# Designing a minibinder against S-adenosylmethionine decarboxylase proenzyme

This site on S-adenosylmethionine decarboxylase proenzyme poses a mixed chemical problem. A helix lies beside a beta strand, with phenylalanines and valines set among long, positively charged lysines. A binder has to cover the greasy surface while accommodating charges and backbone groups that are comfortable in water.

The target sequence: MGIHIIAEFLGVSPEKISKVEKLREILDRVVAKSNLHVISSSFHQFEPYGVSAVYLLSESHLSIHTWPEHSYAALDIFTCGKNGPAFKAFKLLVEELQPKTVKKKVIRREFLERKSGN

The starting design, a helical minibinder of 76 residues: GSYDDPNMSDEERLEAALAELMNWTDDNPDASIAEARAKYAEGLRAFEKVDPNSPEYKQYYAFMKETLADFIRKNQ

Backbone model:
Amino acid sequence: MGIHIIAEFLGVSPEKISKVEKLREILDRVVAKSNLHVISSSFHQFEPYGVSAVYLLSESHLSIHTWPEHSYAALDIFTCGKNGPAFKAFKLLVEELQPKTVKKKVIRREFLERKSGN
Amino acid sequence: GSYDDPNMSDEERLEAALAELMNWTDDNPDASIAEARAKYAEGLRAFEKVDPNSPEYKQYYAFMKETLADFIRKNQ
Repeated sequence: MGIHIIAEFLGVSPEKISKVEKLREILDRVVAKSNLHVISSSFHQFEPYGVSAVYLLSESHLSIHTWPEHSYAALDIFTCGKNGPAFKAFKLLVEELQPKTVKKKVIRREFLERKSGN
Repeated sequence: GSYDDPNMSDEERLEAALAELMNWTDDNPDASIAEARAKYAEGLRAFEKVDPNSPEYKQYYAFMKETLADFIRKNQ
């Protein structure tokens, strides 16, 4: 069973989401405290501000895209197997980024193959 | 809900309850605090047969409480 958390953070301080250096520091802390196993990560710096980041996790991912000019970040966290870390990472991201408003959706992903002859 | 499925593991039931509560609070921003408490109580049924000392019980129960608390704070 997989869990996919899709969220929008509104009212985030631009300082936290403008540059790769700061956002990497935050995200590295979040994934470490969430017990997520990171295989690799990739970051892209937009000019003059804004970041896209993807962490490849053991059979999962965490991604975030930021628009500091709108005080806004869009993120998703996908995990398989033990999904508590996804909820923990979401909580920690809220704590670290301190958005004024959070919009979220949690999608449960079924792994069981449906054997349909139809 | 779906967390009443007897074929689910205990952890899957707790995940389903939390996911349903989190989605409900986002989908129903104008609901009363009484309605939110009722939805939360409905979700806690998933916890009834899970060992309260297990790590998953403690973790998901904390997530449930935080979800309700956040809703109440926003709607006061």

All structures and binding outcomes here are predicted by computation, and none has been measured. Binder helix 1 runs along the target strand around Lys104 and Val106, while helix 3 meets the target helix around Phe87. Each variant is built from, and compared with, the best design so far, called the incumbent.

## Helix 3 and the hydrophobic centre

What does Thr67Val do in binder helix 3, where the threonine has no lasting contact with the target? The modelled interface is essentially unchanged, and the starting design remains the incumbent. Valine also finds no partner. The backbone of binder Met22 gains a hydrogen bond to target Lys104, without evident benefit.

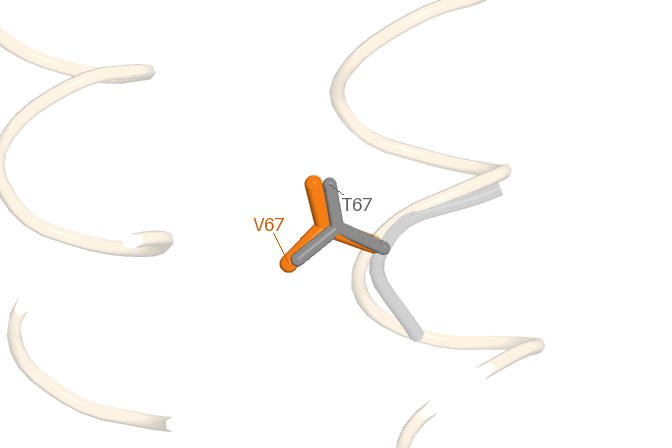
Thr67Val is shown with the old side chain gray and the new one orange; target residues, blue in other close-ups, are too distant to be drawn. These views use one predicted model apiece and draw its polar contacts as dashes; only those that persist from model to model count as bonds in the text.

How does Gln59Glu fare, adding a charge where helix 3 rests against target Gly84? The modelled interface improves, and this variant becomes the incumbent. Glu59 only grazes Gly84, so direct contacts do not explain the gain. A negative charge may simply suit a target surface that includes Lys82 and Lys88.

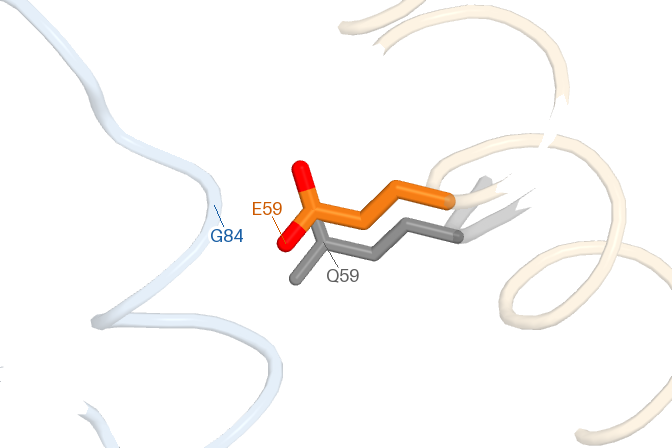
Gln59Glu is shown beside target Gly84.

What comes of Ala16Asp + Met22Tyr in helix 1? Binder Ala16 touches target Arg108, and Met22 nestles among target Phe87, Phe90, Lys104 and Val106. With the pair, the modelled interface deteriorates, and neither is kept. Asp16 forms a salt bridge with Arg108, Tyr22 retains methionine's neighbours, and binder Glu15 gains a hydrogen bond to the backbone of target Asn83. However, binder Ala19 leaves Arg108, and binder Glu12 loses a salt bridge to target Arg114. A rigid ring may fit less well than flexible methionine, though either substitution could be responsible.

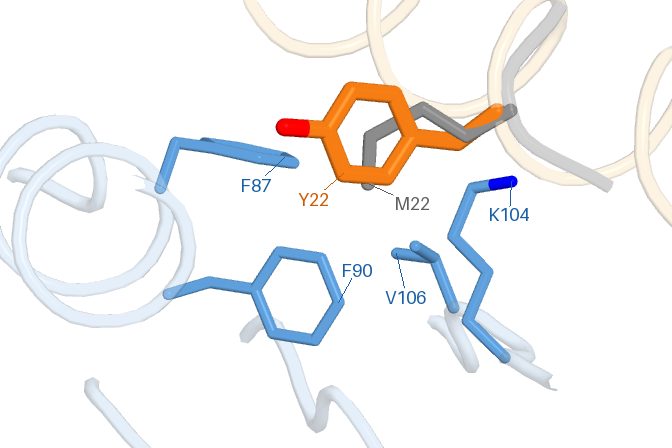
Met22Tyr is shown among target Phe87, Phe90, Lys104 and Val106.

What about Thr25Ile + Glu66Trp? In helix 1, Thr25 hydrogen-bonds to target Lys104, and in helix 3, Glu66 lies against target Lys91. The modelled interface improves, and both substitutions are carried forward. Ile25 only brushes Lys104, whereas Trp66 spreads over target Phe90, Lys91 and Val94 and hydrogen-bonds to Glu95. An indole can cover nonpolar surface while donating a hydrogen bond, which makes it a plausible source of the gain, but this variant does not isolate it.

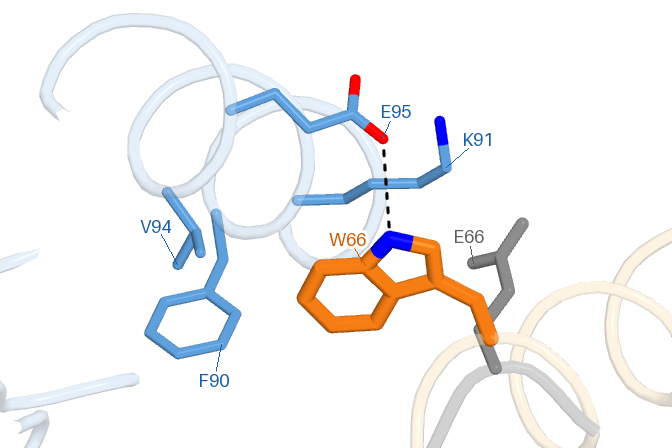
Glu66Trp is shown with target Phe90, Lys91, Val94 and Glu95.

## Along the target's strand and helix

How does the site respond to Asn23Asp? Binder Asn23, in helix 1, sits against target Val106 and hydrogen-bonds to its backbone. The modelled interface deteriorates sharply, so asparagine stays. The variant cannot be placed reliably on the target, leaving no new contacts to read. Aspartate has nearly the same shape but lacks the amide NH2, which suggests that this position needs to donate a hydrogen bond.

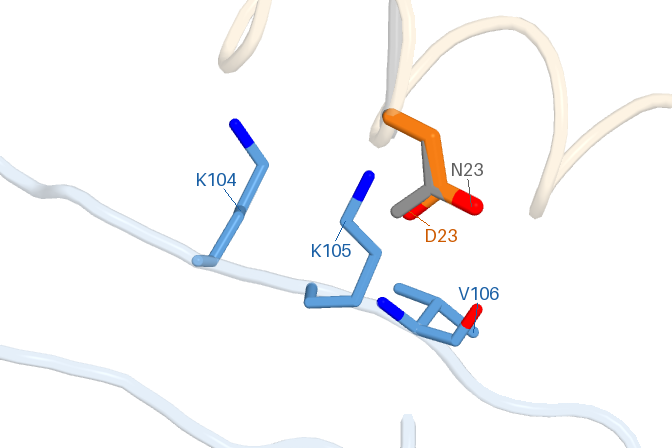
Asn23Asp is overlaid on the incumbent's pose beside target Lys104, Lys105 and Val106.

What happens when Glu59Tyr replaces the binder glutamate that skims target Gly84? The modelled interface deteriorates severely, and Glu59 is retained. No trustworthy binding arrangement emerges. Since both glutamine and glutamate are accommodated here, the bulky ring may crowd the start of the target helix, and losing the charge could add to the cost.

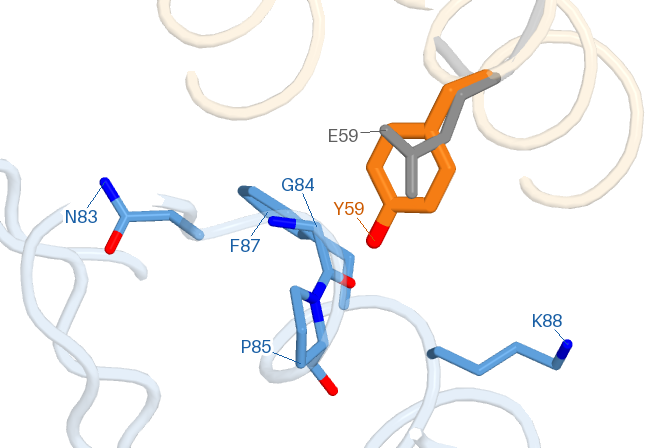
Glu59Tyr is overlaid on the incumbent's pose near target Asn83, Gly84, Pro85, Phe87 and Lys88.

Does Ala62Gly matter, at a helix 3 position with no persistent target contact? The modelled interface improves, giving a new incumbent. Glycine makes no lasting contact either, so the contacts offer no explanation. It usually destabilizes a helix, which makes this a result to be cautious about generalizing.

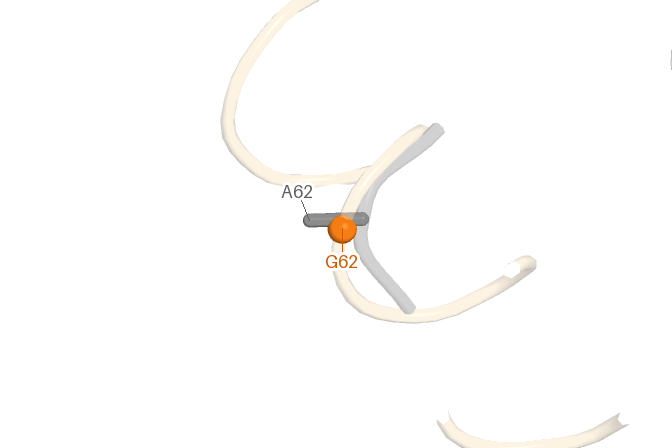
Ala62Gly is shown with no target residue near enough to draw.

What follows from Asp26Ser in helix 1? The aspartate lies against target Lys103 and Lys104, hydrogen-bonds to the Lys104 backbone and forms a salt bridge with Lys105. The modelled interface holds about level, and the incumbent keeps Asp26. Serine preserves the Lys104 contact and backbone bond, while the Lys105 salt bridges from both this position and binder Asp27 disappear. The backbone bond may matter more than these charge pairs.

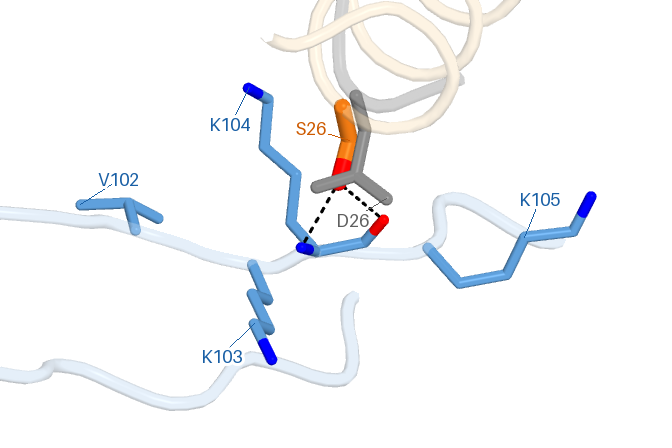
Asp26Ser is shown along target Val102, Lys103, Lys104 and Lys105.

How does Asn23Gln fare, lengthening the binder amide that bonds to the backbone of target Val106? The modelled interface deteriorates greatly, and the variant is dropped. Its position on the target is uncertain. Glutamine can still donate a hydrogen bond, so that ability alone seems insufficient: the extra methylene probably puts the amide out of register.

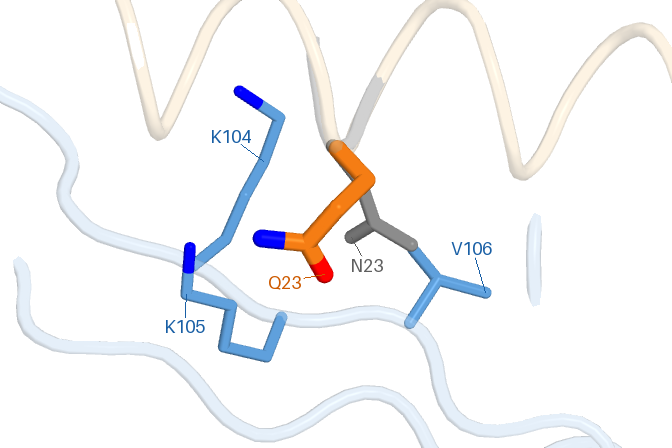
Asn23Gln is superimposed on the incumbent's pose with target Lys104, Lys105 and Val106.

## Around target Gly84 and Phe87

What is the effect of Tyr60Thr in helix 3, where tyrosine leans on target Phe87 and hydrogen-bonds to the backbone of Gly84? The modelled interface deteriorates markedly, and Tyr60 stays. Threonine, apparently too short, makes no sustained contact. Nearby, binder Glu11 and Glu15 give up their contacts with target Lys82 and Asn83 for bonds to the backbone of Asn83 and Gly84, respectively, and binder Glu59 settles against Asn83. This reshuffling does not seem to replace a ring with a hydroxyl at its tip.

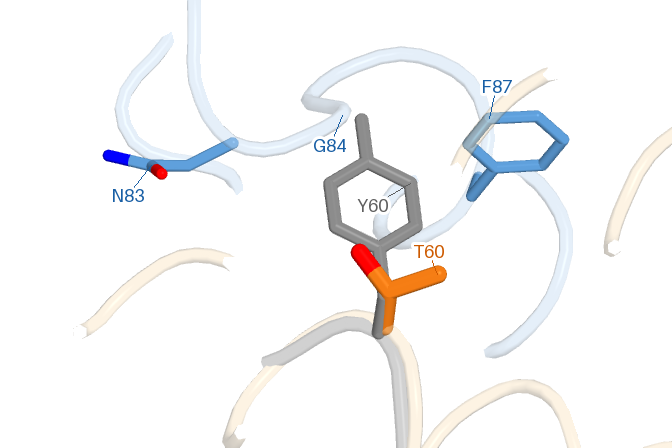
Tyr60Thr is shown with target Asn83, Gly84 and Phe87.

What does Glu11Tyr do in helix 1, where glutamate forms a salt bridge with Lys82 in a target loop? There is little change in the modelled interface, so the incumbent stands. Tyr11 lies along Lys82 and hydrogen-bonds to the backbone of target Asn83 and Gly84, while binder Glu15 gains a bond to the Asn83 backbone. The new interactions may roughly offset the lost charge pair.

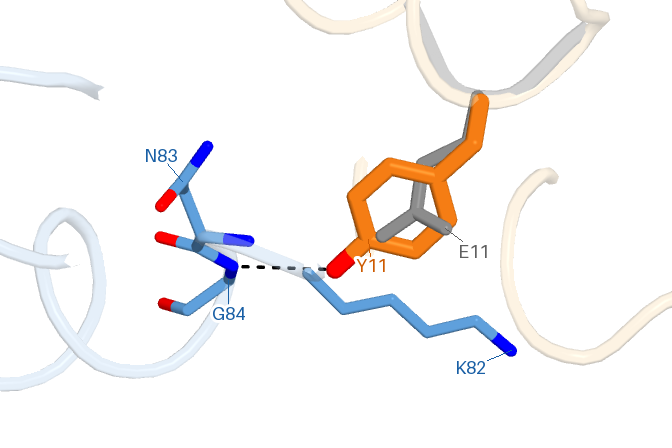
Glu11Tyr is shown beside target Lys82, Asn83 and Gly84.

And Leu18Trp, which enlarges a helix 1 side chain resting on target Phe87? Here the modelled interface deteriorates steeply, and leucine is kept. The prediction yields no dependable placement for the variant. Binder Met22, Tyr60 and Phe63 also surround Phe87, so there may be no room for an indole.

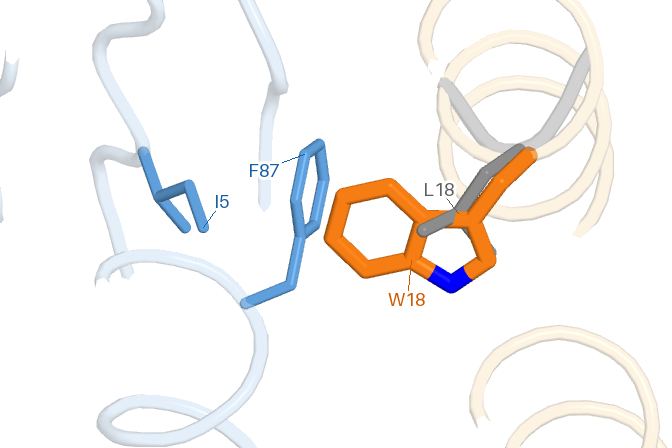
Leu18Trp is overlaid on the incumbent's pose near target Ile5 and Phe87.

## Opposite target Val106

How does Asn23Ile do, putting a hydrocarbon where the binder's asparagine touches target Val106 and bonds to its backbone? The modelled interface deteriorates by a wide margin, and the substitution is discarded. The binder's placement becomes unreliable. Although isoleucine might suit a neighbouring valine, it cannot hydrogen-bond through its side chain and could leave a target backbone group covered but unpaired.

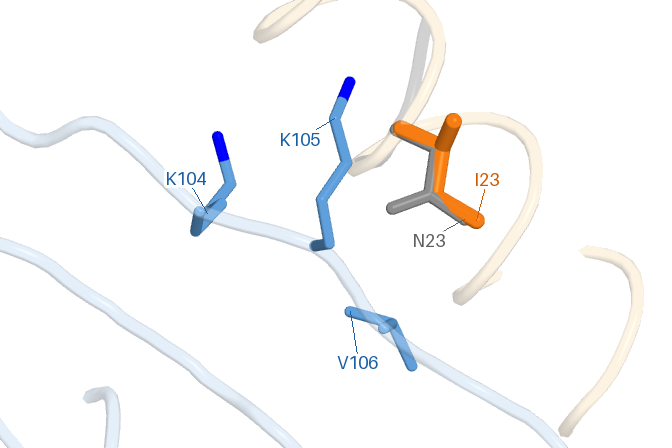
Asn23Ile is laid onto the incumbent's pose beside target Lys104, Lys105 and Val106.

What if Asn23Tyr offers a ring and a hydroxyl in place of that same amide contact with target Val106? Again the modelled interface deteriorates sharply, with no well-defined complex, and Asn23 remains. Tyrosine's donor probably lies much too far out. Together with aspartate, glutamine and isoleucine, it points to a need for a hydrogen-bond donor at just asparagine's reach.

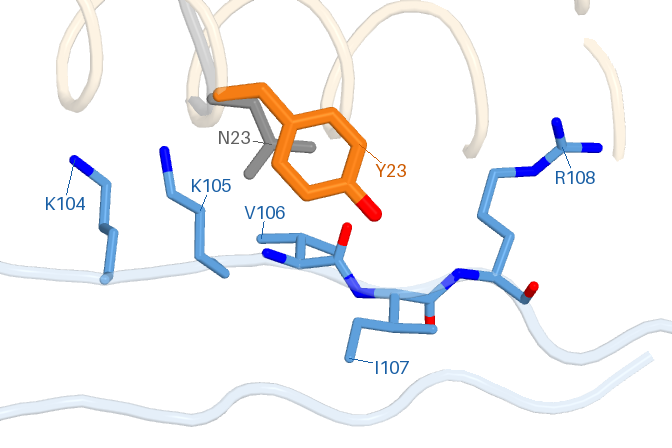
Asn23Tyr is overlaid on the incumbent's pose along target Lys104, Lys105, Val106, Ile107 and Arg108.

## The flanks of the interface

Does Asp5Ser make a difference in the binder loop before helix 1, where aspartate makes glancing contact with target Arg114? The modelled interface stays much the same, and the substitution is not adopted. Serine has no regular partner on the target, suggesting that the original contact contributes little.

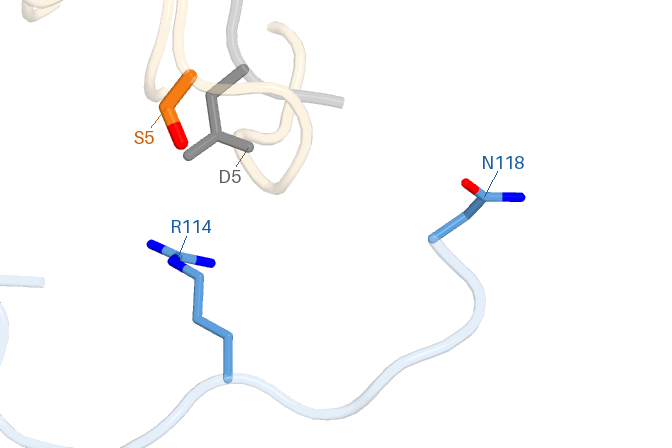
Asp5Ser is shown with target Arg114 and Asn118.

What results from Asp26Glu + Trp66Glu? Binder Asp26 engages target Lys103, Lys104 and Lys105, while Trp66 covers target Phe90, Lys91 and Val94 and bonds to Glu95. The modelled interface deteriorates heavily, and the incumbent is unchanged. Glu26 keeps the Lys103 and Lys104 contacts, including the backbone bond, but its salt bridge moves from Lys105 to Lys104, and the backbone of binder Met22 loses its bond to Lys104. Glu66 forms a salt bridge with Lys91 and loses tryptophan's other partners. Uncovering the hydrophobic patch is a likely cost, although the two effects cannot be separated.

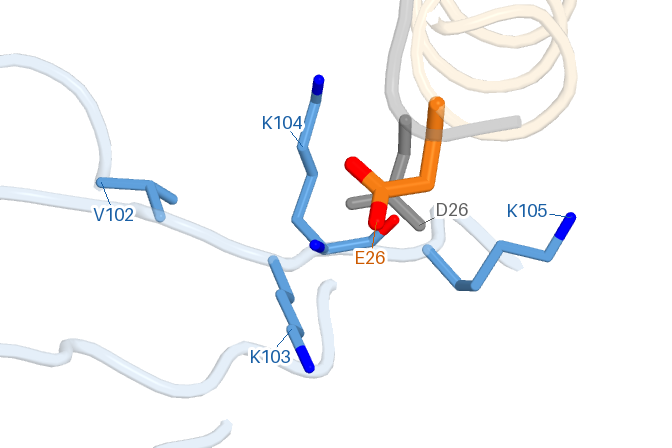
Asp26Glu is shown along target Val102, Lys103, Lys104 and Lys105.

What does Lys74Arg change near the end of helix 3, where lysine lightly brushes target Val94, Pro99, Lys100 and Val102? The modelled interface improves, and the variant takes over as incumbent. Arg74 hydrogen-bonds to the backbone of Pro99 and Lys100. Because the charge is the same, the gain probably comes from the broad guanidinium group, whose donors can reach neighbouring carbonyls together.

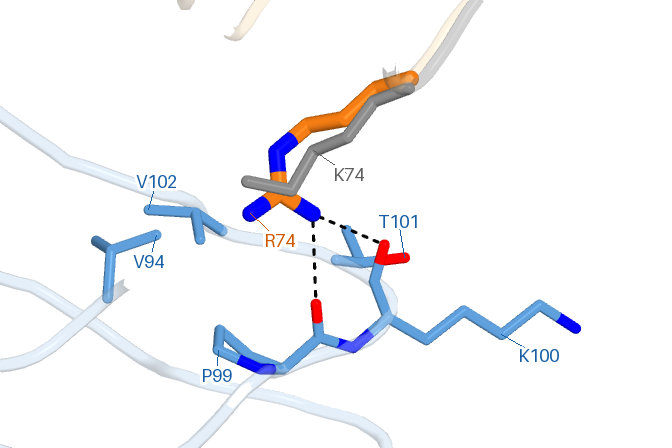
Lys74Arg is shown with target Val94, Pro99, Lys100, Thr101 and Val102.

## The whole interface

The best design carries Thr25Ile + Gln59Glu + Ala62Gly + Glu66Trp + Lys74Arg. Its modelled interface improves greatly on that of the starting design and is predicted with confidence.

Its sequence: GSYDDPNMSDEERLEAALAELMNWIDDNPDASIAEARAKYAEGLRAFEKVDPNSPEYKEYYGFMKWTLADFIRRNQ

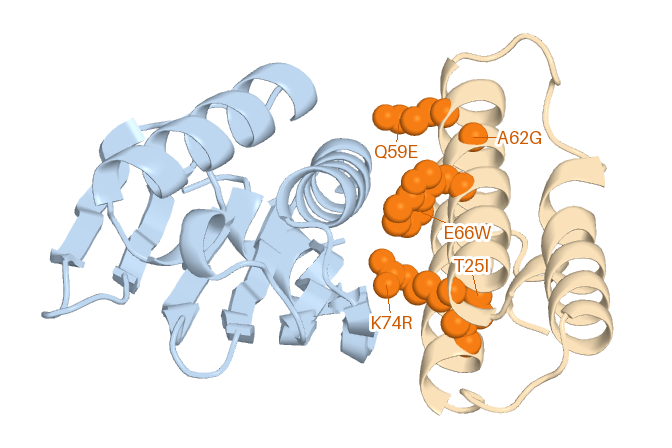
The final complex is shown with the target pale blue, the binder pale orange and the side chains that differ from the start as orange spheres.

The predictions favor a closely fitted hydrophobic centre, with binder Leu18, Met22, Tyr60 and Phe63 gathered around target Phe87. Trp66 extends that cover across target Phe90 and Val94, though its support comes only from paired substitutions.

They also favor side chains with the right reach to bond to the target's backbone: asparagine at binder position 23 for Val106, tyrosine at 60 for Gly84, arginine at 74 for Pro99 and Lys100, and a short polar residue, aspartate or serine, at 26 for Lys104. Glutamate is preferred at binder position 59, while the salt bridges from positions 11, 26 and 27 appear negotiable.

The changes to avoid, as modelled, are replacing Asn23, shortening Tyr60, and putting large aromatic rings at binder position 18 or 59, and possibly at 22.